# Changing a minibinder against a tyrosine-protein phosphatase

The target is a tyrosine-protein phosphatase from Paeniroseomonas aquatica.

Target sequence: MLTLMEQAELAKYGVAGLGKAVKNLGMEWHHAPIRDVDIPGPAFEVCWPGAGAQLRAHLSEGRKVLLHCRGGLGRTGTIAARLLAELGVPAADAVRRIRKTRPGAIETPEQEAYALAIRAISNTTRSSP

Starting binder: SDEDFSPEQLAEYRRLEPEYERRFPGFRPSKREVLAAAILERAGLRMFFVMRRPSSSRAGIALYALQ

Backbone model:
């Protein structure tokens, strides 16, 4: 699970212990907070090299990744699009798929511009499917 | 493993799993995935599941928007 809510938001919604509860289910928990209605800042970007690598690895192994914020639109939509783009989905296609799945996802022009600027993470292996 | 879940957690999973199958045919969430989603839904939080389609080809990423 990737949690994008700030710790104070988790407390406000009665899930201050979310990380412990998720770990007690035997699920990996990553906390990469983003301010509500904002693009990723330093707190997110410090976490993402490690968390993003693990989440991409899980997807390549056929596991599911669960992303959330409060409303599941702005922050969650933006990082879902980032994850797809880093996996090699063209950024415009990633945004379009996210918005088809949840209308109104990726709420602000700044979040959209951020998502559209994400590039695939290079894989230097030349093995084809 | 399933041994890591309480009887209450297993009962909650059995109650919720048919709803997920009806809403998302072929999604097949694990017990921990259903129970984690239930924690978020009870708090009024909305989520995405992202998965690659491991059984068919390397082509697909599937998206599921849970409430």
């Amino acid at each position: 699970m990737l949690t994008l809510m700030e710790q104070a938001e988790l407390a406000k919604y009665g899930v201050a212990g979310l990380g412990k509860a998720v770990k007690n289910l035997g699920m990996e928990w990553h906390h990469a907070p983003i301010r509500d209605v904002d693009i990723p800042g330093p707190a997110f970007e410090v976490c993402w090299p490690g968390a993003g690598a693990q989440l991409r690895a899980h997807l390549s192994e056929g596991r599911k990744v669960l992303l959330h914020c409060r409303g599941g639109l702005g922050r969650t939509g933006t990082i879902a699009a980032r994850l797809l783009a880093e996996l090699g989905v063209p950024a415009a296609d990633a945004v379009r798929r996210i918005r088809k799945t949840r209308p109104g996802a990726i709420e602000t022009p700044e979040q959209e511009a951020y998502a559209l600027a994400i590039r695939a993470i290079s894989n230097t292996t030349r093995s084809s499917p | 493993s399933d041994e890591d879940f309480s009887p209450e957690q297993l009962a909650e999973y059995r109650r919720l799993e048919p709803e997920y199958e009806r809403r998302f045919p072929g999604f097949r969430p694990s017990k921990r995935e259903v129970l984690a989603a239930a924690i978020l839904e009870r708090a009024g939080l909305r989520m995405f599941f992202v998965m690659r389609r491991p059984s068919s080809s390397r082509a697909g990423i599937a998206l599921y928007a849970l409430q």

All structures and effects on binding here are computed predictions, with no experimental measurement behind them.

## Step 1: F49->K, P54->E

Q: What happens with F49->K in the binder's first strand and P54->E in a loop?

A: The pair is predicted to destabilize the complex, so the starting design remains the best design so far. F49 packs against target K64 and L66. Lysine keeps those contacts but brings a positive charge near K64, a likely source of repulsion. Neither residue at binder position 54 makes steady contact.

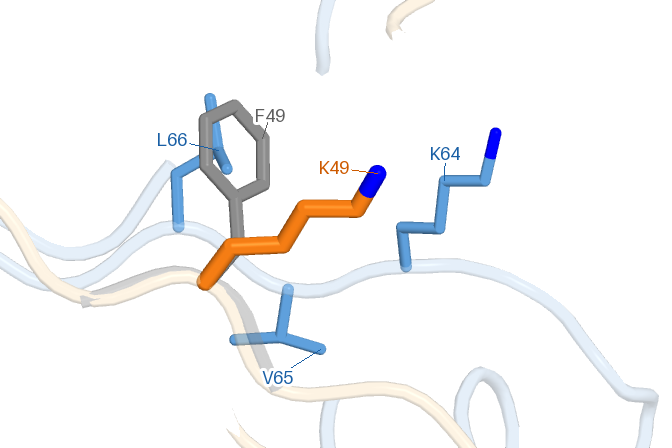
F49->K beside target K64, V65 and L66, with the old side chain gray, the new one orange and target residues blue. The close-ups each come from a single predicted structure, whose polar contacts are dashed; the text goes by what most predictions agree on, which may be fewer bonds.

## Step 2: R32->I, V50->T

Q: How does the binder fare with R32->I in its second helix and V50->T in its first strand?

A: Destabilization is predicted, and both are dropped. Isoleucine still lies against target L25 and M27 but loses arginine's hydrogen bond to the L25 backbone. Threonine keeps the backbone pairing with target V65 but loses valine's contact with target L59, perhaps because a hydroxyl suits that nonpolar spot poorly.

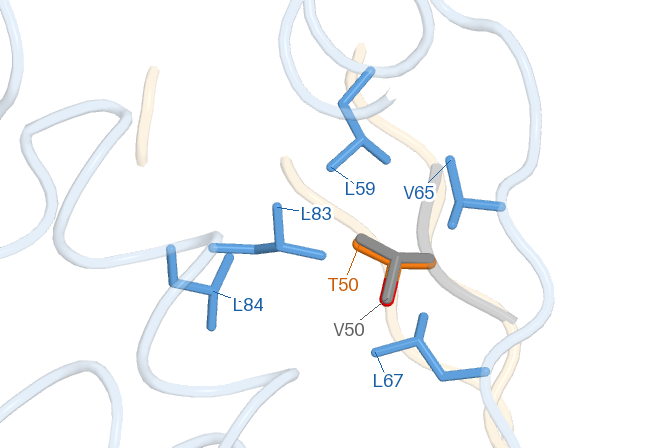
V50->T among target L59, V65, L67 and L84.

## Step 3: E33->Q, L45->A

Q: What follows from E33->Q in the second helix and L45->A in the loop after it?

A: They are predicted to destabilize the complex greatly and are set aside. Neutral glutamine trades the salt bridge with target K64 for a hydrogen bond to its backbone. Leucine rests on target M5, Y13 and R70, whereas the short alanine only grazes the surface. Either loss could be costly.

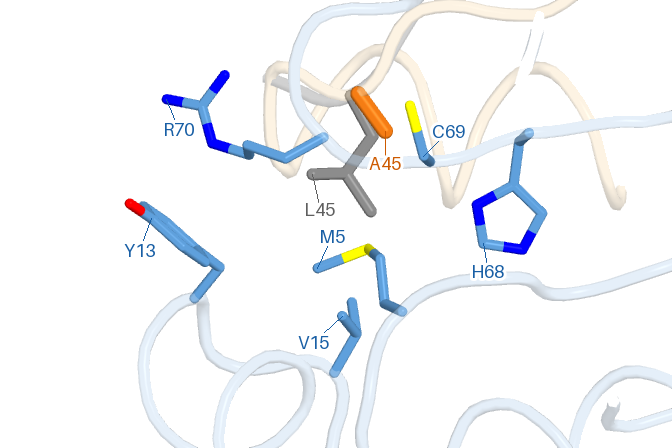
L45->A with target M5, Y13, H68 and R70.

## Step 4: F5->W, A36->R, R58->H

Q: What about F5->W and R58->H in loops, with A36->R in the second helix?

A: A large destabilization is predicted, though the binder cannot be placed with confidence, and none is kept. Beforehand, F5 touches target L25, A36 sits against target M27, and R58 has no lasting partner. Arginine may be too bulky for alanine's place, but there are no reliable new contacts to confirm this.

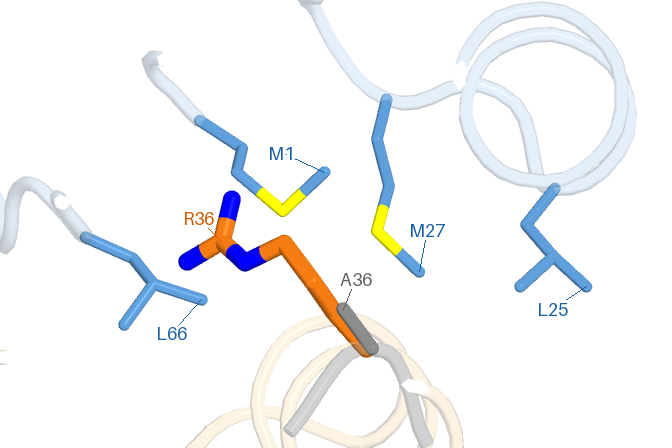
A36->R near target M1, L25, M27 and L66.

## Step 5: R32->T, L35->W

Q: How do R32->T and L35->W, a helical turn apart, affect the complex?

A: They are predicted to destabilize it and are discarded. Threonine, like arginine, hydrogen-bonds to the backbone of target L25 and packs against L25 and M27. Tryptophan, like leucine, leans on L25. With the same partners retained, the contacts do not explain the result.

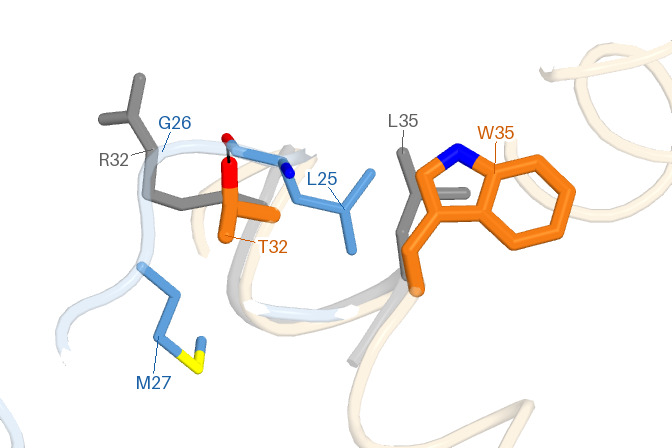
R32->T and L35->W facing target L25, G26 and M27.

## Step 6: L40->Y, I61->E

Q: What comes of L40->Y in the second helix and I61->E in the second strand?

A: The complex is predicted to be strongly destabilized, so neither stays. L40 nestles among target M1, L18, L66 and H68. Tyrosine exchanges the L66 contact for V22 and hydrogen-bonds to H68. Glutamate only brushes target L84 and L87, where isoleucine packs, and a charge beside those leucines is plausibly unfavorable.

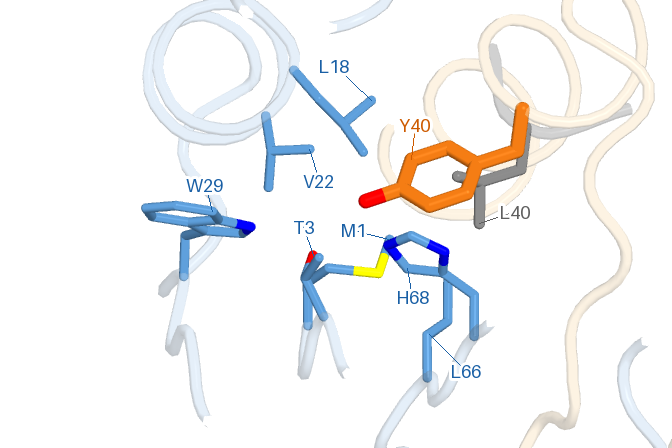
L40->Y among target M1, L18, V22, L66 and H68.

## Step 7: R46->P, F48->M, V50->I

Q: What is the effect of the loop change R46->P with F48->M and V50->I in the first strand?

A: Together they are predicted to stabilize the complex, giving a new best design so far. Proline, lacking an amide hydrogen, gives up the backbone bond with target R70 but still touches G71, and it removes a positive charge near target R102. Methionine keeps the backbone pairing with target L67 while its packing moves from target T76, T101 and R102 to I98. The larger isoleucine adds target L67, A80 and L84 to valine's contact with L59. Less repulsion and fuller nonpolar packing may both help, but their shares cannot be separated.

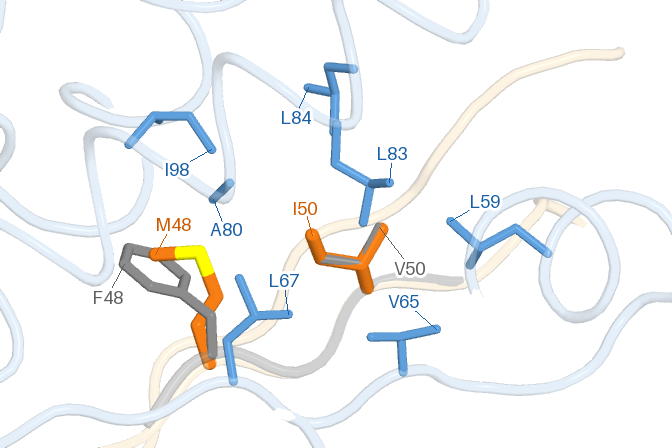
F48->M and V50->I with target L59, L67, A80, L84 and I98.

## Step 8: F27->Y, R32->K, L63->Q

Q: Building on step 7, what do F27->Y in a loop, R32->K in the second helix and L63->Q in the second strand do?

A: They are predicted to destabilize the complex sharply and are not carried forward. Tyrosine loses phenylalanine's contact with target K64, and lysine shifts the hydrogen bond from the backbone of target L25 to that of G26. L63 covers target L84, R97, I98 and T101, but polar glutamine retains only T101. Uncovering this largely nonpolar patch may be part of the cost.

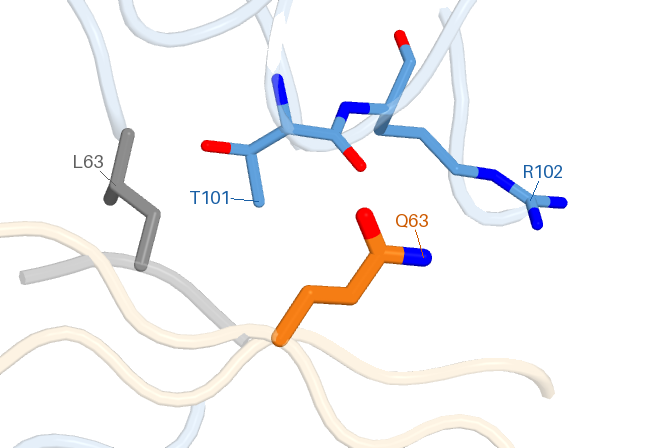
L63->Q near target T101 and R102, with the old binder laid onto the new pose.

## Step 9: M51->Y, L63->R, L66->I

Q: Where do the strand changes M51->Y, L63->R and L66->I leave the design?

A: Predicted stability is about the same, so the step 7 design stays. Tyrosine packs on target K64 as methionine does. Arginine makes no steady contact, but binder I66, in place of a backbone bond to target R102, now packs against target L84, I98 and T101. It takes over much of L63's patch, which may explain why losing that leucine is tolerated here.

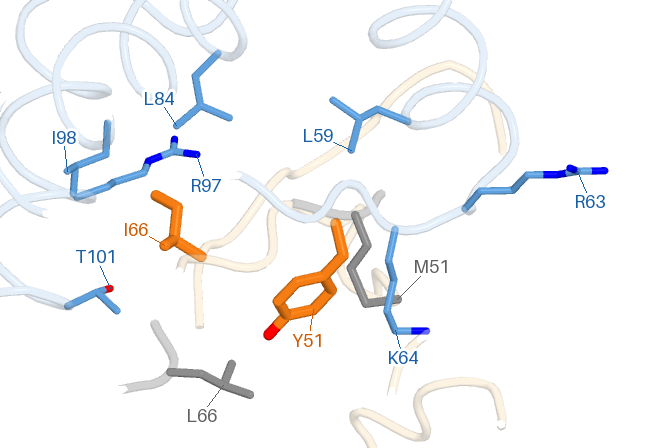
L66->I and M51->Y with target K64, L84, I98 and T101, the old binder laid onto the new pose.

## Step 10: F49->D, L66->W

Q: And with F49->D in the first strand and L66->W in the second?

A: The prediction is a destabilized complex, and both are left behind. Tryptophan preserves the backbone bond to target R102. Aspartate loses phenylalanine's packing on target K64 and L66, and forms no salt bridge with K64. Alongside step 1, this suggests that position 49 prefers a nonpolar ring to either charge, though neither change is tested alone.

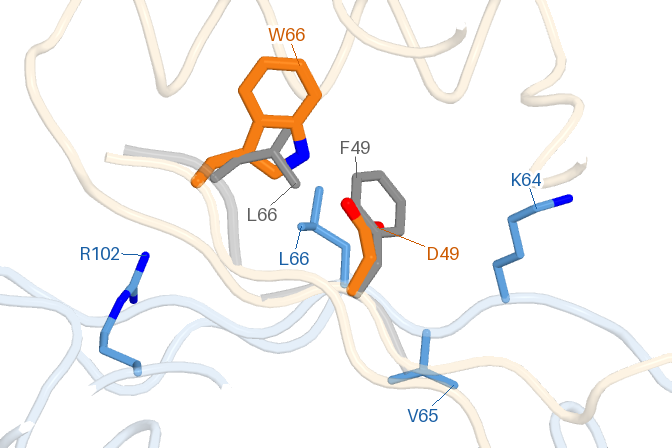
F49->D and L66->W with target K64, V65, L66 and R102.

## Step 11: R28->F, L40->D

Q: How does the complex respond to R28->F in a loop and L40->D in the second helix?

A: It is predicted to be greatly destabilized, and the pair is dropped. Binder position 28 loses its backbone bond to target K64. Aspartate hydrogen-bonds to target H68 but abandons M1, L18 and L66. As with tyrosine in step 6, bonding to H68 seems a poor substitute for leucine's fit.

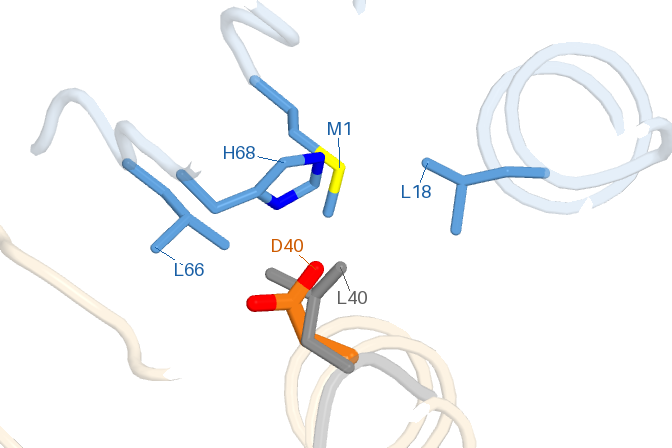
L40->D among target M1, L18, L66 and H68.

## Step 12: A43->G, L45->M, M47->L

Q: What do A43->G, L45->M and M47->L do, along the stretch from the second helix into the first strand?

A: They are predicted to destabilize the complex severely, so none is adopted. Glycine loses a faint contact with target V15, and M45 keeps target M5 while trading R70 for V15. L47 still touches target L66 but loses the backbone bond to R102. These shifts look modest for the outcome, and glycine may also loosen the helix.

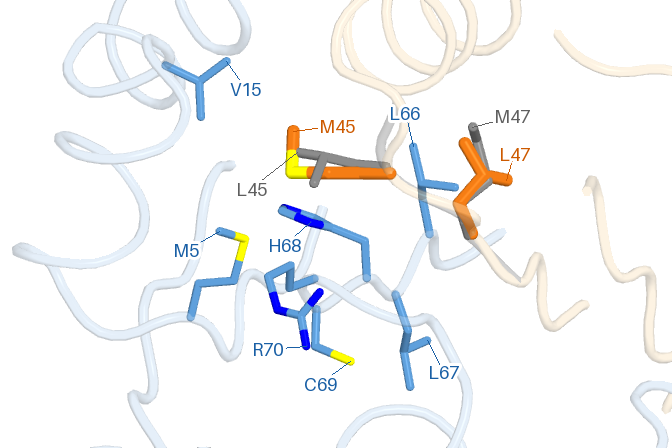
L45->M and M47->L with target M5, V15, L66 and R70.

## Step 13: L45->K, P46->S

Q: What results from the neighboring loop changes L45->K and P46->S?

A: Destabilization is predicted, leaving the best design so far unchanged. Lysine keeps target M5 and R70 and adds Y13, while serine only skims the loop where proline rests on target G71. Binder residues 47 and 66 both lose their backbone bonds to target R102, possibly because the binder's loop is less rigid without proline.

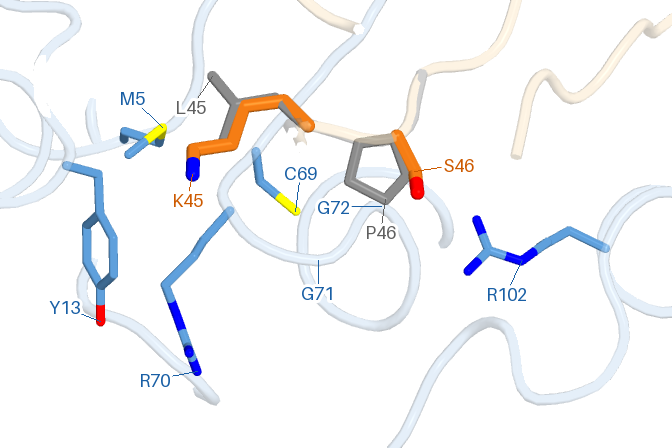
L45->K and P46->S with target M5, Y13, R70, G71 and R102.

## Step 14: M47->S, L66->F

Q: How do M47->S in the first strand and L66->F in the second turn out?

A: The pair is predicted to stabilize the complex and joins the best design so far. Both positions keep their backbone bonds to target R102. Serine gives up methionine's contact with target L66, phenylalanine adds no steady packing, and binder M48 loses touch with target I98. The contacts therefore leave the gain unexplained.

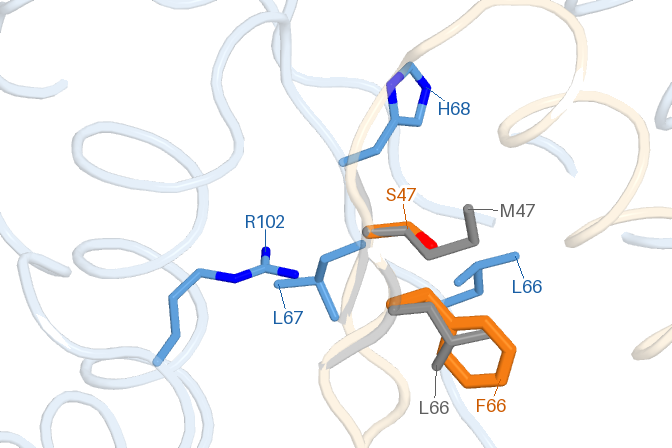
M47->S and L66->F with target L66, L67, H68 and R102.

## Step 15: F27->L, P29->A

Q: Building on step 14, what happens with F27->L and P29->A in the loop before the second helix?

A: These are predicted to destabilize the complex and are not kept. Leucine still packs on target K64, but the backbone bond from binder position 27 to that lysine disappears. Alanine, like proline, hardly reaches K64. A more flexible loop may hold it less well.

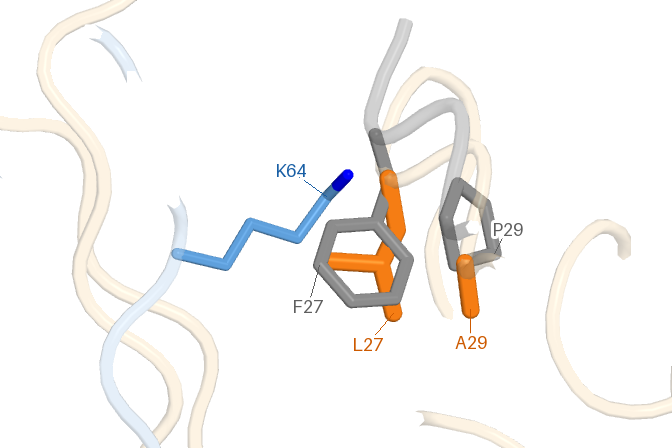
F27->L and P29->A beside target K64.

## Step 16: Q9->E, F66->I, Q67->N

Q: What about Q9->E in the first helix, with F66->I and Q67->N at the binder's tail?

A: They are predicted to leave stability essentially unchanged, so the step 14 design stands. Position 9 only grazes target L25 either way, and isoleucine keeps the backbone bond to target R102. Asparagine hydrogen-bonds to R102, which glutamine scarcely touches, without evident net benefit.

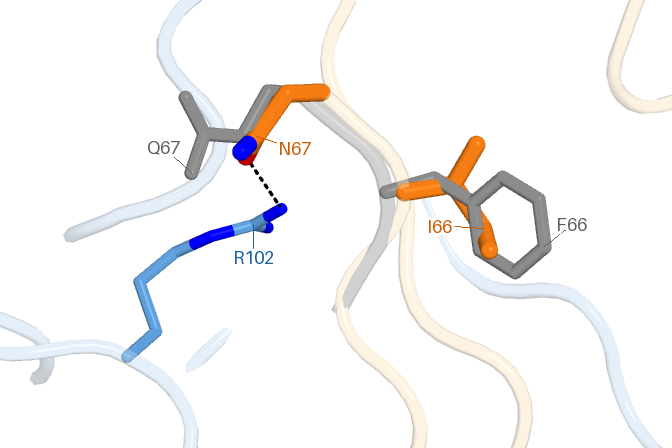
F66->I and Q67->N beside target R102.

## What this target wants from a binder

The best design overall comes from step 14 and carries R46->P, M47->S, F48->M, V50->I and L66->F. It is predicted to stabilize the complex greatly relative to the start, and its modelled interface is confident.

Final binder: SDEDFSPEQLAEYRRLEPEYERRFPGFRPSKREVLAAAILERAGLPSMFIMRRPSSSRAGIALYAFQ

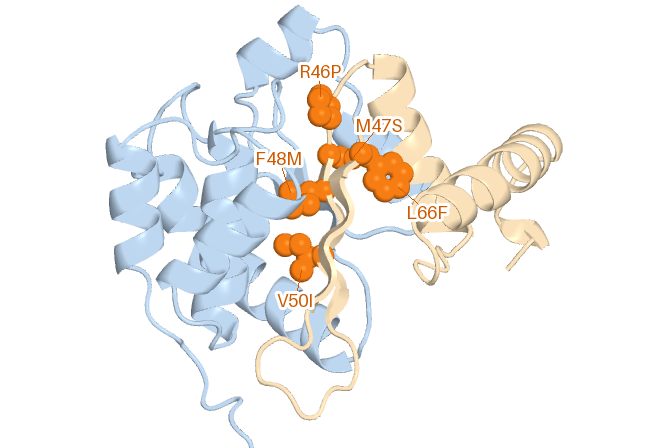
The final complex, with the target pale blue, the binder pale orange and side chains that differ from the start as orange spheres.

Since the changes come in groups, preferences at single positions are inferences. The predictions favor a binder strand that pairs with target V65 and L67, with M48, an aromatic F49, and I50 reaching target L59, A80 and L84. They also favor nonpolar side chains around that strand: L40 against target M1, L18 and L66, L45 against target M5, and I61 and L63 over the patch around target L84 and I98, although binder I66 can apparently stand in for L63.

At target K64, the predictions favor the acidic E33, the ring of F27 and backbone bonds from their stretch of the binder. Near target R102, they favor uncharged P46 and backbone bonds from binder positions 47 and 66, with some latitude in the side chain at 66. Along target L25 and M27, the favored design keeps R32, L35 and the small A36.

The predictions disfavor charges at binder positions 40, 49 and 61, a polar side chain at 50, and trading nonpolar packing for an isolated hydrogen bond.